# Designing an antibody Fv against a glyoxalase

The target is glyoxalase from *Streptomyces alboflavus*: MSILKTYARLYADSVEQSLPLLQQLTGSDEPDFRFTDGEVQLVGIGDFLLFAGPPEERAKHMHGSATVVVADLDDLTETLLAAGAVITEAATPAPTGRYLYARHAGGPEVEYVEWTPELVRRVVPR

The starting Fv, with its heavy chain (HC) and light chain (LC) each numbered sequentially: VH: EVQLVESGGGVVQPGRSLRLSCAASEFTLGDYEMHWVRQAPGKGLEWVALISDDGDDKYYADSVKGRFTISRDNSKNTLYLQMNSLRAEDTAVYYCARHEFDMDFTGQGTEVWGQGTTVTVSS VL: EIVMTQSPAFMSATPGDKVNISCKASQDRSSYVNWYQQKPGEAAIFIIQEVSRLAPGISPRFSGSGYGTDFTLTINNIESEDAAYYFCLQLNLDGYTFGGGTKVEIK

Co-folded model of the target and the binder:
């Protein structure tokens, strides 16, 4: 299986302001993960990926239409390139594993992420 | 303090079975991903098996697949390794280890290892 | 199975030296590599997570770097207490593999 999870991306001023509603809506008391990229906090909870921080900083993340977690980023890249997609940001390390951005033929730009084995086992149901 | 204590090692003949135990204290073993790692005399470390913290997923090194079974009993707070069809190359000190997932990616995650139990497989 | 080739197998260092230990993966492992320290007769301890993140309580003299297939553990300003075996570990969804180890002695 190539796709493990898909996140809807949300953008907000702060985690503290936004997280309580997301906890209520998803029924999750705890995020699956959180980390900081510069002045932006990223929080995974349920099927939401929250980007929280100053408007100028969070805007740097708004070019992606979705975040899609895959089992193997190299295999996914082969599929994307064969389908005419363009890698717009090469695979880059992140606390959750590694990510890239690709623009699909026809326009959408998507973040694809391969998670660490530990995070996959923690979050992805069997 | 958080501790892991392995037991059940001994000297056995090839083809026999042993069951190793790892007793956890001061934490709930079923909340963590748990591992078995072994070290043959004078050699490096070899990962043997893991059991996930949810879903009870189990994975094994190729060298032991089909012969070893990792399991746990949450009512006894104990991890097990059932070792069947033992071979001379299974001779090692066996460690259990607790892995803690670092949700915040701050480096706060820990691993706790036991002191090990020795298994010797010889004729 | 993913093989981790670790070098050197043995090194001797003088207090104050900078020491580098190499680990090479047979396949791309991205950043899914940890490092462990083991003193003789003891269980190993976890020192670095995911290439470069120090474990709690580990001296900042330890650092890690690398990505993909080539990984390095660096010990700056080495001290006598750092004499130990060092192992890299690759993480995969269905299993883990240690490198062969590097013995570090301090003169």
């Amino acid at each position: 299986m190539s796709i493990l999870k898909t996140y809807a991306r949300l953008y907000a001023d702060s985690v503290e302001q936004s997280l309580p509603l997301l906890q209520q809506l998803t029924g999750s008391d705890e995020p699956d993960f959180r980390f900081t990229d510069g002045e932006v906090q990223l929080v995974g909870i349920g099927d939401f990926l929250l980007f929280a921080g100053p408007p100028e900083e969070r805007a740097k993340h708004m070019h992606g239409s979705a975040t899609v977690v895959v089992a193997d980023l190299d295999d996914l890249t082969e599929t994307l390139l064969a389908a005419g997609a363009v890698i717009t940001e090469a695979a880059t390390p992140a606390p959750t594993g590694r990510y890239l951005y690709a623009r699909h033929a026809g326009g959408p730009e998507v973040e694809y992420v391969e998670w660490t084995p530990e995070l996959v086992r923690r979050v992805v149901p069997r | 303090e958080v501790q892991l204590v392995e037991s059940g090692g001994g000297v056995v003949q090839p083809g026999r079975s042993l069951r190793l135990s790892c007793a956890a204290s001061e934490f709930t073993l079923g909340d963590y991903e748990m591992h078995w790692v072994r070290q043959a005399p004078g050699k490096g470390l070899e990962w043997v098996a893991l059991i996930s913290d949810d879903g009870d997923d189990k994975y094994y090194a190729d060298s032991v697949k089909g012969r070893f079974t990792i399991s746990r009993d949450n009512s006894k707070n104990t991890l097990y390794l059932q070792m069947n069809s033992l071979r001379a190359e299974d001779t090692a000190v066996y460690y259990c280890a607790r892995h803690e997932f670092d949700m915040d990616f701050t480096g706060q995650g820990t691993e706790v290892w036991g002191q090990g139990t020795t298994v010797t497989v010889s004729s | 199975e993913i093989v981790m080739t670790q070098s050197p197998a043995f090194m001797s260092a003088t207090p104050g030296d900078k020491v580098n230990i190499s680990c090479k993966a047979s396949q791309d492992r991205s950043s899914y590599v940890n490092w462990y320290q083991q003193k003789p007769g003891e269980a190993a301890i976890f020192i670095i997570q995911e290439v470069s993140r120090l474990a709690p309580g580990i001296s900042p003299r330890f650092s890690g770097s690398g990505y993909g297939t080539d990984f390095t553990l660096t010990i700056n300003n080495i001290e006598s207490e750092d004499a130990a075996y060092y192992f890299c570990l690759q993480l995969n969804l269905d299993g883990y593999t240690f490198g062969g180890g590097t013995k570090v002695e301090i003169k």

Every structure and every verdict on binding here is a computed prediction rather than a measurement.

## Round 1

Glycine in place of LC Ser30, in CDR-L1, lowers predicted affinity. The serine rests against target Arg98, whereas the glycine variant yields no reliable model of the complex. Losing the side chain or loosening the loop may be responsible. The starting design remains the baseline.

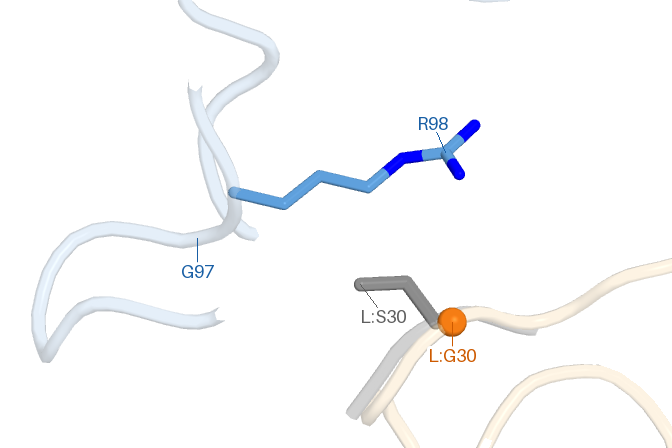
Glycine in place of LC Ser30 near target Gly97 and Arg98, with the old side chain gray, the new residue orange and target residues blue. Throughout, dashed lines are the polar contacts of just the one model drawn; the text goes by what most predictions agree on, which may be fewer bonds.

## Round 2

This round puts valine in place of HC Ser52 in CDR-H2 and, in CDR-L3, glutamate in place of LC Leu91 and valine in place of LC Leu93. The design is predicted to bind better.

HC Val52 packs against target Arg121, where serine made no lasting contact. LC Glu91 still meets target Pro117 but brings a like charge near target Glu118. LC Val93 preserves leucine's packing against target Pro117 and Val120 and its backbone hydrogen bond to Arg121. Added nonpolar contact with the arginine may outweigh the repulsion, though the three effects cannot be separated here. All three substitutions enter the baseline.

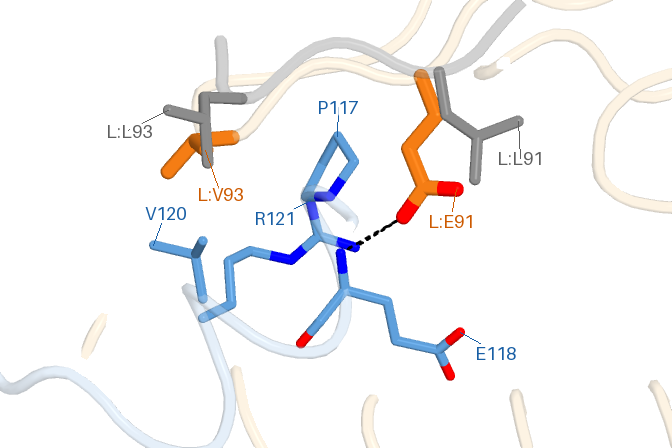
Valine in place of LC Leu93 and glutamate in place of LC Leu91, with target Pro117, Glu118, Val120 and Arg121.

## Round 3

With asparagine in place of HC Phe101 (CDR-H3), methionine in place of LC Tyr32 (CDR-L1) and tryptophan in place of LC Glu91, predicted affinity is far lower.

In the baseline, HC Phe101 lies against the target helix at Glu118, Leu119 and Arg122. LC Tyr32 hydrogen-bonds to target Glu114 and covers Thr116 and Pro117, and LC Glu91 also touches that proline. The variant cannot be placed with confidence, so blaming lost aromatic packing or tryptophan's bulk is conjecture. The baseline stands.

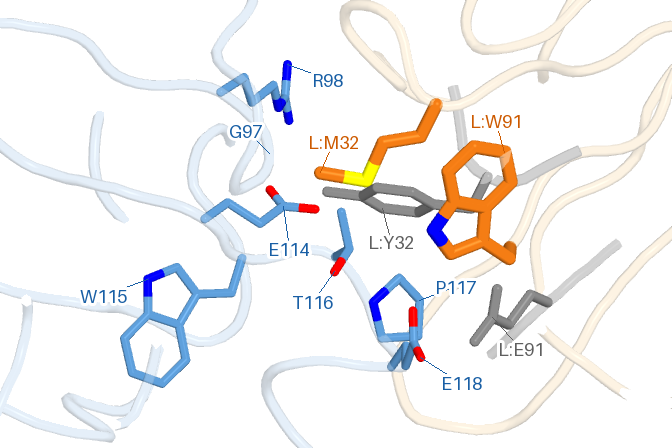
Methionine in place of LC Tyr32 and tryptophan in place of LC Glu91, with target Arg98 and Glu114 through Glu118.

## Round 4

Arginine in place of HC Leu50 (CDR-H2) and asparagine in place of LC Tyr32 give a design predicted to bind far worse. No dependable complex emerges. The leucine packs against target Arg121, so a positive charge there could be repelled, while asparagine is probably too short to cover the tyrosine's site. Neither is kept.

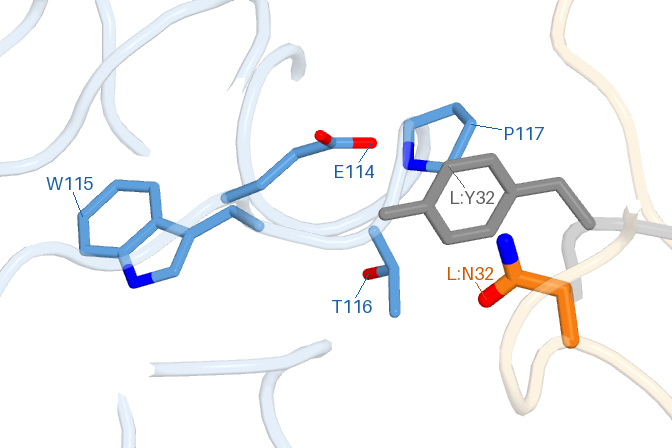
Asparagine in place of LC Tyr32, with target Glu114 through Pro117.

## Round 5

Phenylalanine goes in place of HC Leu29 (CDR-H1) and proline in place of HC Asp53 (CDR-H2), and predicted affinity is higher.

Neither residue at HC position 29 steadily touches the target. HC Asp53 forms a salt bridge with target Arg122, which proline only grazes. Elsewhere, the framework residue LC Tyr67 gains a hydrogen bond to target Asp74, while HC His99 loses its bond to target Glu118. These contacts do not clearly explain the gain; better support for the loop shapes is one possibility. Both substitutions are carried forward.

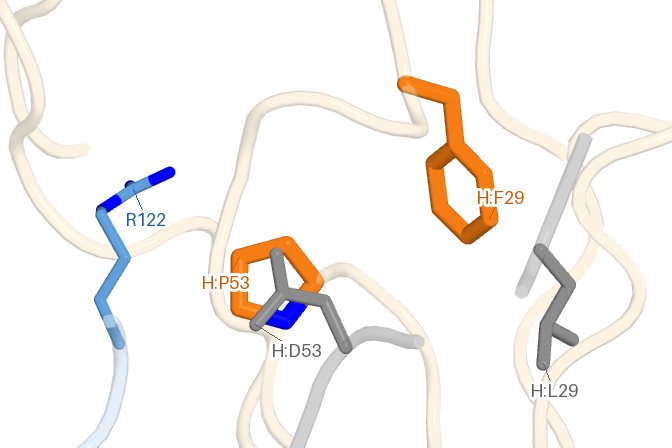
Proline in place of HC Asp53 and phenylalanine in place of HC Leu29, with target Arg122.

## Round 6

Histidine in place of LC Tyr32, together with aspartate in place of LC Val93, is predicted to bind worse. Histidine retains the hydrogen bond to target Glu114 and contact with Pro117 but no longer covers Thr116. Aspartate keeps the backbone bond to target Arg121 yet gives up packing against Pro117 and Val120, a nonpolar patch that probably suits a carboxylate poorly. The baseline is unchanged.

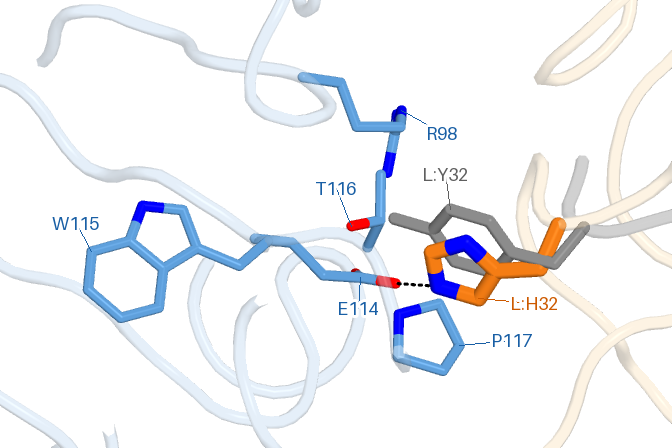
Histidine in place of LC Tyr32, with target Arg98 and Glu114 through Pro117.

## Round 7

This variant has glutamine in place of LC Tyr32, tyrosine in place of LC Glu91 and lysine in place of LC Val93. Its predicted affinity is much lower.

LC Tyr91 meets target Pro117 more fully than glutamate does. However, LC Gln32 loses the bond to target Glu114 and merely brushes the surface, while LC Lys93 skims target Pro117 without engaging Val120 or Arg121. These flexible polar chains seem poor replacements for a ring and a compact nonpolar group. All three substitutions are dropped.

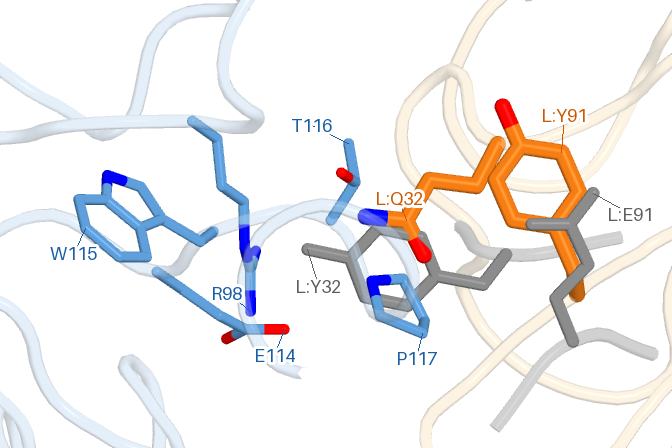
Glutamine in place of LC Tyr32 and tyrosine in place of LC Glu91, with target Arg98 and Glu114 through Pro117.

## Round 8

Asparagine in place of HC Asp104, in CDR-H3, raises predicted affinity. In the baseline, the aspartate scarcely reaches target Arg34. Asparagine settles against Phe35 in the same target strand and hydrogen-bonds to the backbone of Thr36, although HC Phe105 leaves target Phe35.

An amide can donate as well as accept hydrogen bonds and is easier to bury than a carboxylate, which plausibly explains the improvement. HC Asn104 joins the baseline.

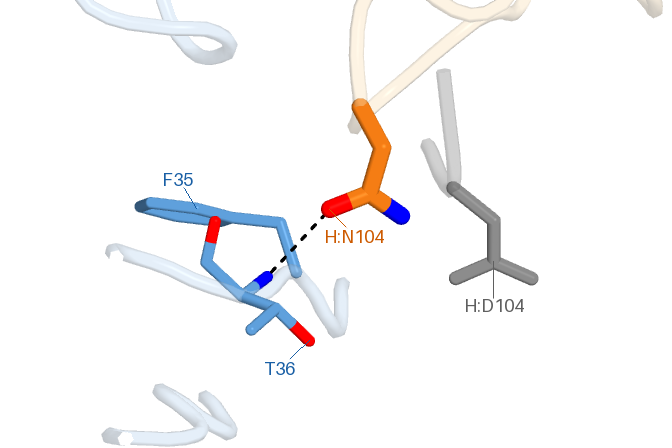
Asparagine in place of HC Asp104, with target Phe35 and Thr36 and the previous binder overlaid on the new pose.

## Round 9

With arginine in place of HC Glu33, in CDR-H1, the Fv is predicted to bind far worse. The glutamate sits against the like-charged target Glu118 but forms a salt bridge with target Arg121. Arginine pairs with Glu118 instead, and the Fv adopts a different pose. The original bridge may help to position the binder, so relieving the nearby repulsion this way appears a poor trade. HC Glu33 stays.

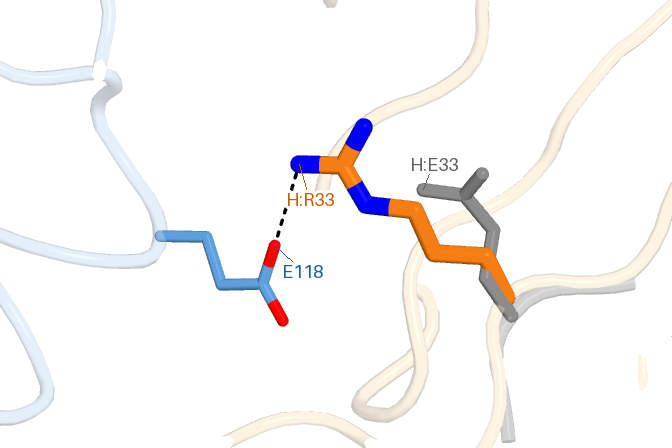
Arginine in place of HC Glu33, with target Glu118 and the previous binder overlaid on the new pose.

## Round 10

The substitutions are glutamine in place of HC Glu33, arginine in place of HC Tyr59 (CDR-H2) and tryptophan in place of HC Met103 (CDR-H3). Predicted affinity is far lower.

Glutamine reduces the salt bridge with target Arg121 to a hydrogen bond. HC Arg59 replaces tyrosine's packing against target Arg121 and Arg126 with a like charge near the latter. HC Trp103 exchanges methionine's contact with target Phe35 for Pro31, Phe33, Arg34 and Arg122. The less favorable charges may outweigh this broader contact. The baseline is retained.

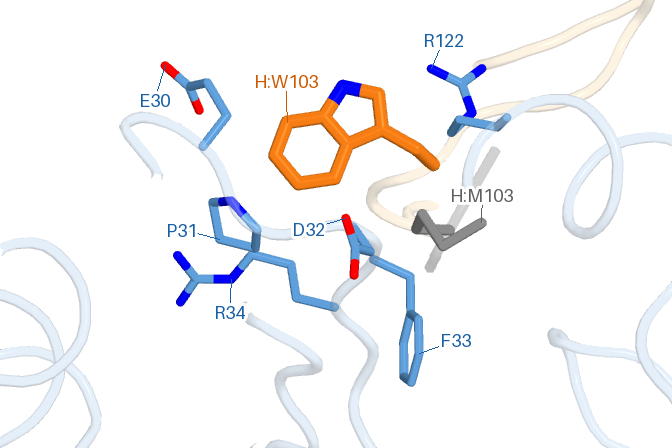
Tryptophan in place of HC Met103, with target Glu30 through Arg34 and Arg122 and the previous binder overlaid on the new pose.

## Round 11

A design with serine in place of HC Asp31 (CDR-H1), alanine in place of HC Val52 and phenylalanine in place of LC Tyr32 is predicted to bind much worse.

Serine preserves aspartate's backbone hydrogen bond to target Arg122. Alanine loses valine's contact with target Arg121. Phenylalanine still covers target Glu114 through Pro117 but lacks the hydroxyl that bonds to the glutamate. HC Asn104 also releases the target strand. Any of these losses could contribute, and the variant is set aside.

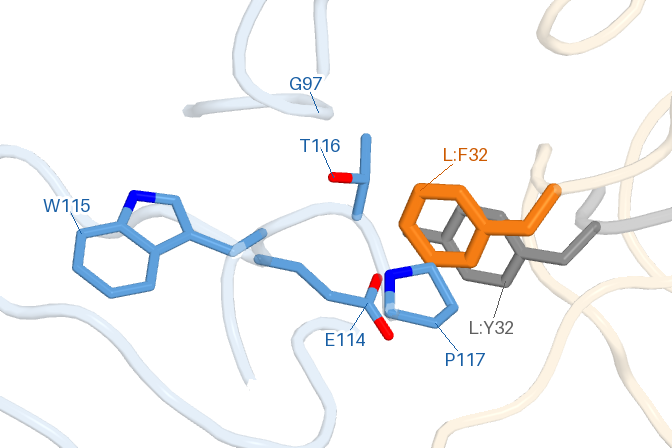
Phenylalanine in place of LC Tyr32, with target Gly97 and Glu114 through Pro117.

## Round 12

Leucine in place of LC Val93 restores the starting residue, and predicted affinity is lower. Both residues touch target Pro117 and Val120 and bond through their backbone to Arg121, so the contacts do not explain the difference. Tested alone, valine is nevertheless preferred in this background, and it stays in the baseline.

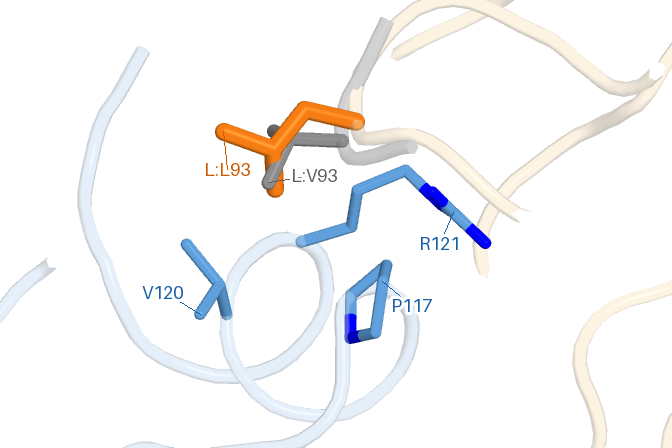
Leucine in place of LC Val93, with target Pro117, Val120 and Arg121.

## Round 13

Leucine in place of LC Tyr32 makes predicted affinity far lower. It reaches only target Pro117, giving up Thr116 and the hydrogen bond to Glu114. Farther away, HC Asn104 loses its strand contacts and LC Tyr67 its bond to target Asp74. This single substitution suggests that nonpolar bulk cannot stand in for a ring with a polar tip. The tyrosine is kept.

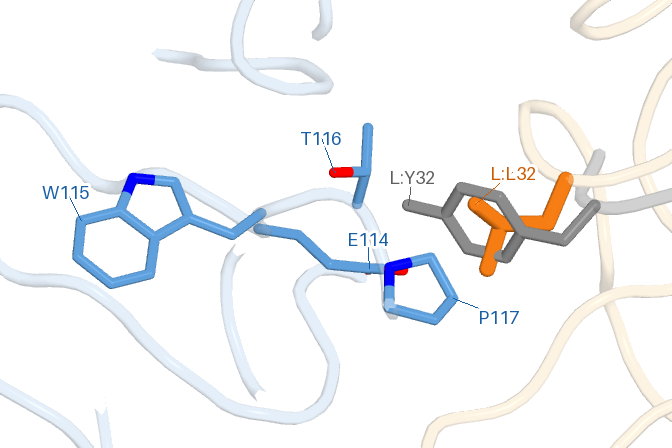
Leucine in place of LC Tyr32, with target Glu114 through Pro117.

## Round 14

With proline in place of HC Met103, the design is predicted to bind worse. Methionine lies against target Phe35, whereas proline touches target Arg122 and makes a backbone-to-backbone hydrogen bond with Arg34. The neighboring HC Asn104 loses its hold on target Phe35 and Thr36, perhaps because proline reshapes the loop. The baseline keeps methionine.

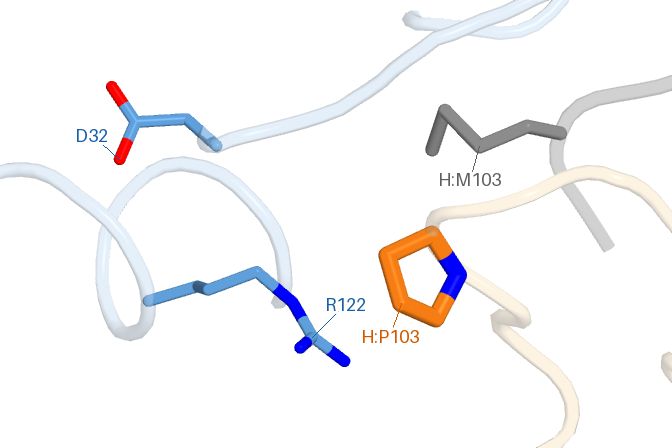
Proline in place of HC Met103, with target Asp32 and Arg122 and the previous binder overlaid on the new pose.

## What the target wants from a binder

The best design comes from round 8 and is predicted to bind far better than the start, with a confidently modelled interface. It carries HC Phe29, Val52, Pro53 and Asn104, and LC Glu91 and Val93.

Its sequence: VH: EVQLVESGGGVVQPGRSLRLSCAASEFTFGDYEMHWVRQAPGKGLEWVALIVPDGDDKYYADSVKGRFTISRDNSKNTLYLQMNSLRAEDTAVYYCARHEFDMNFTGQGTEVWGQGTTVTVSS VL: EIVMTQSPAFMSATPGDKVNISCKASQDRSSYVNWYQQKPGEAAIFIIQEVSRLAPGISPRFSGSGYGTDFTLTINNIESEDAAYYFCLQENVDGYTFGGGTKVEIK

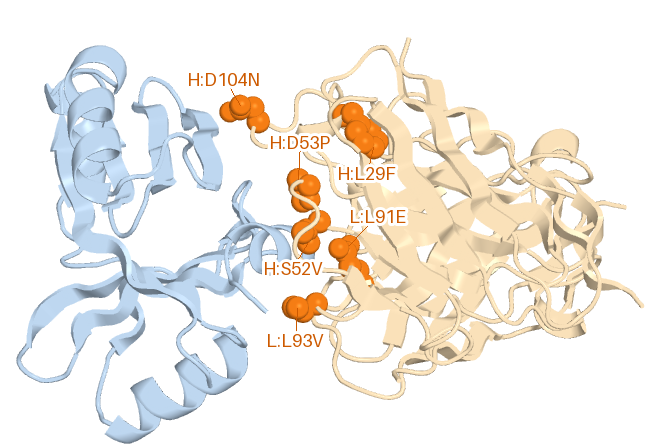
The whole final complex, with the target pale blue, the binder pale orange and side chains that differ from the start as orange spheres.

The predictions favor a binder that surrounds target Arg121. In the final model, acidic HC Glu33 and LC Glu91 form salt bridges with it, while HC Leu50, Val52 and Tyr59 supply nonpolar and aromatic packing. Of these positions, only HC 33 is tested alone.

Nearby, the predictions favor tyrosine at LC 32, bonding to target Glu114 and covering Thr116 and Pro117, and a compact valine at LC 93 against target Pro117 and Val120. At target Phe35 and Thr36, they favor methionine at HC 103 followed by a neutral amide at HC 104.

Predicted affinity is lower in every variant that replaces LC Tyr32, puts a charge at LC 93, places proline at HC 103, or adds arginine at positions facing target Arg121 and Arg126. These are the changes to avoid, with the caution that several are seen only in combination.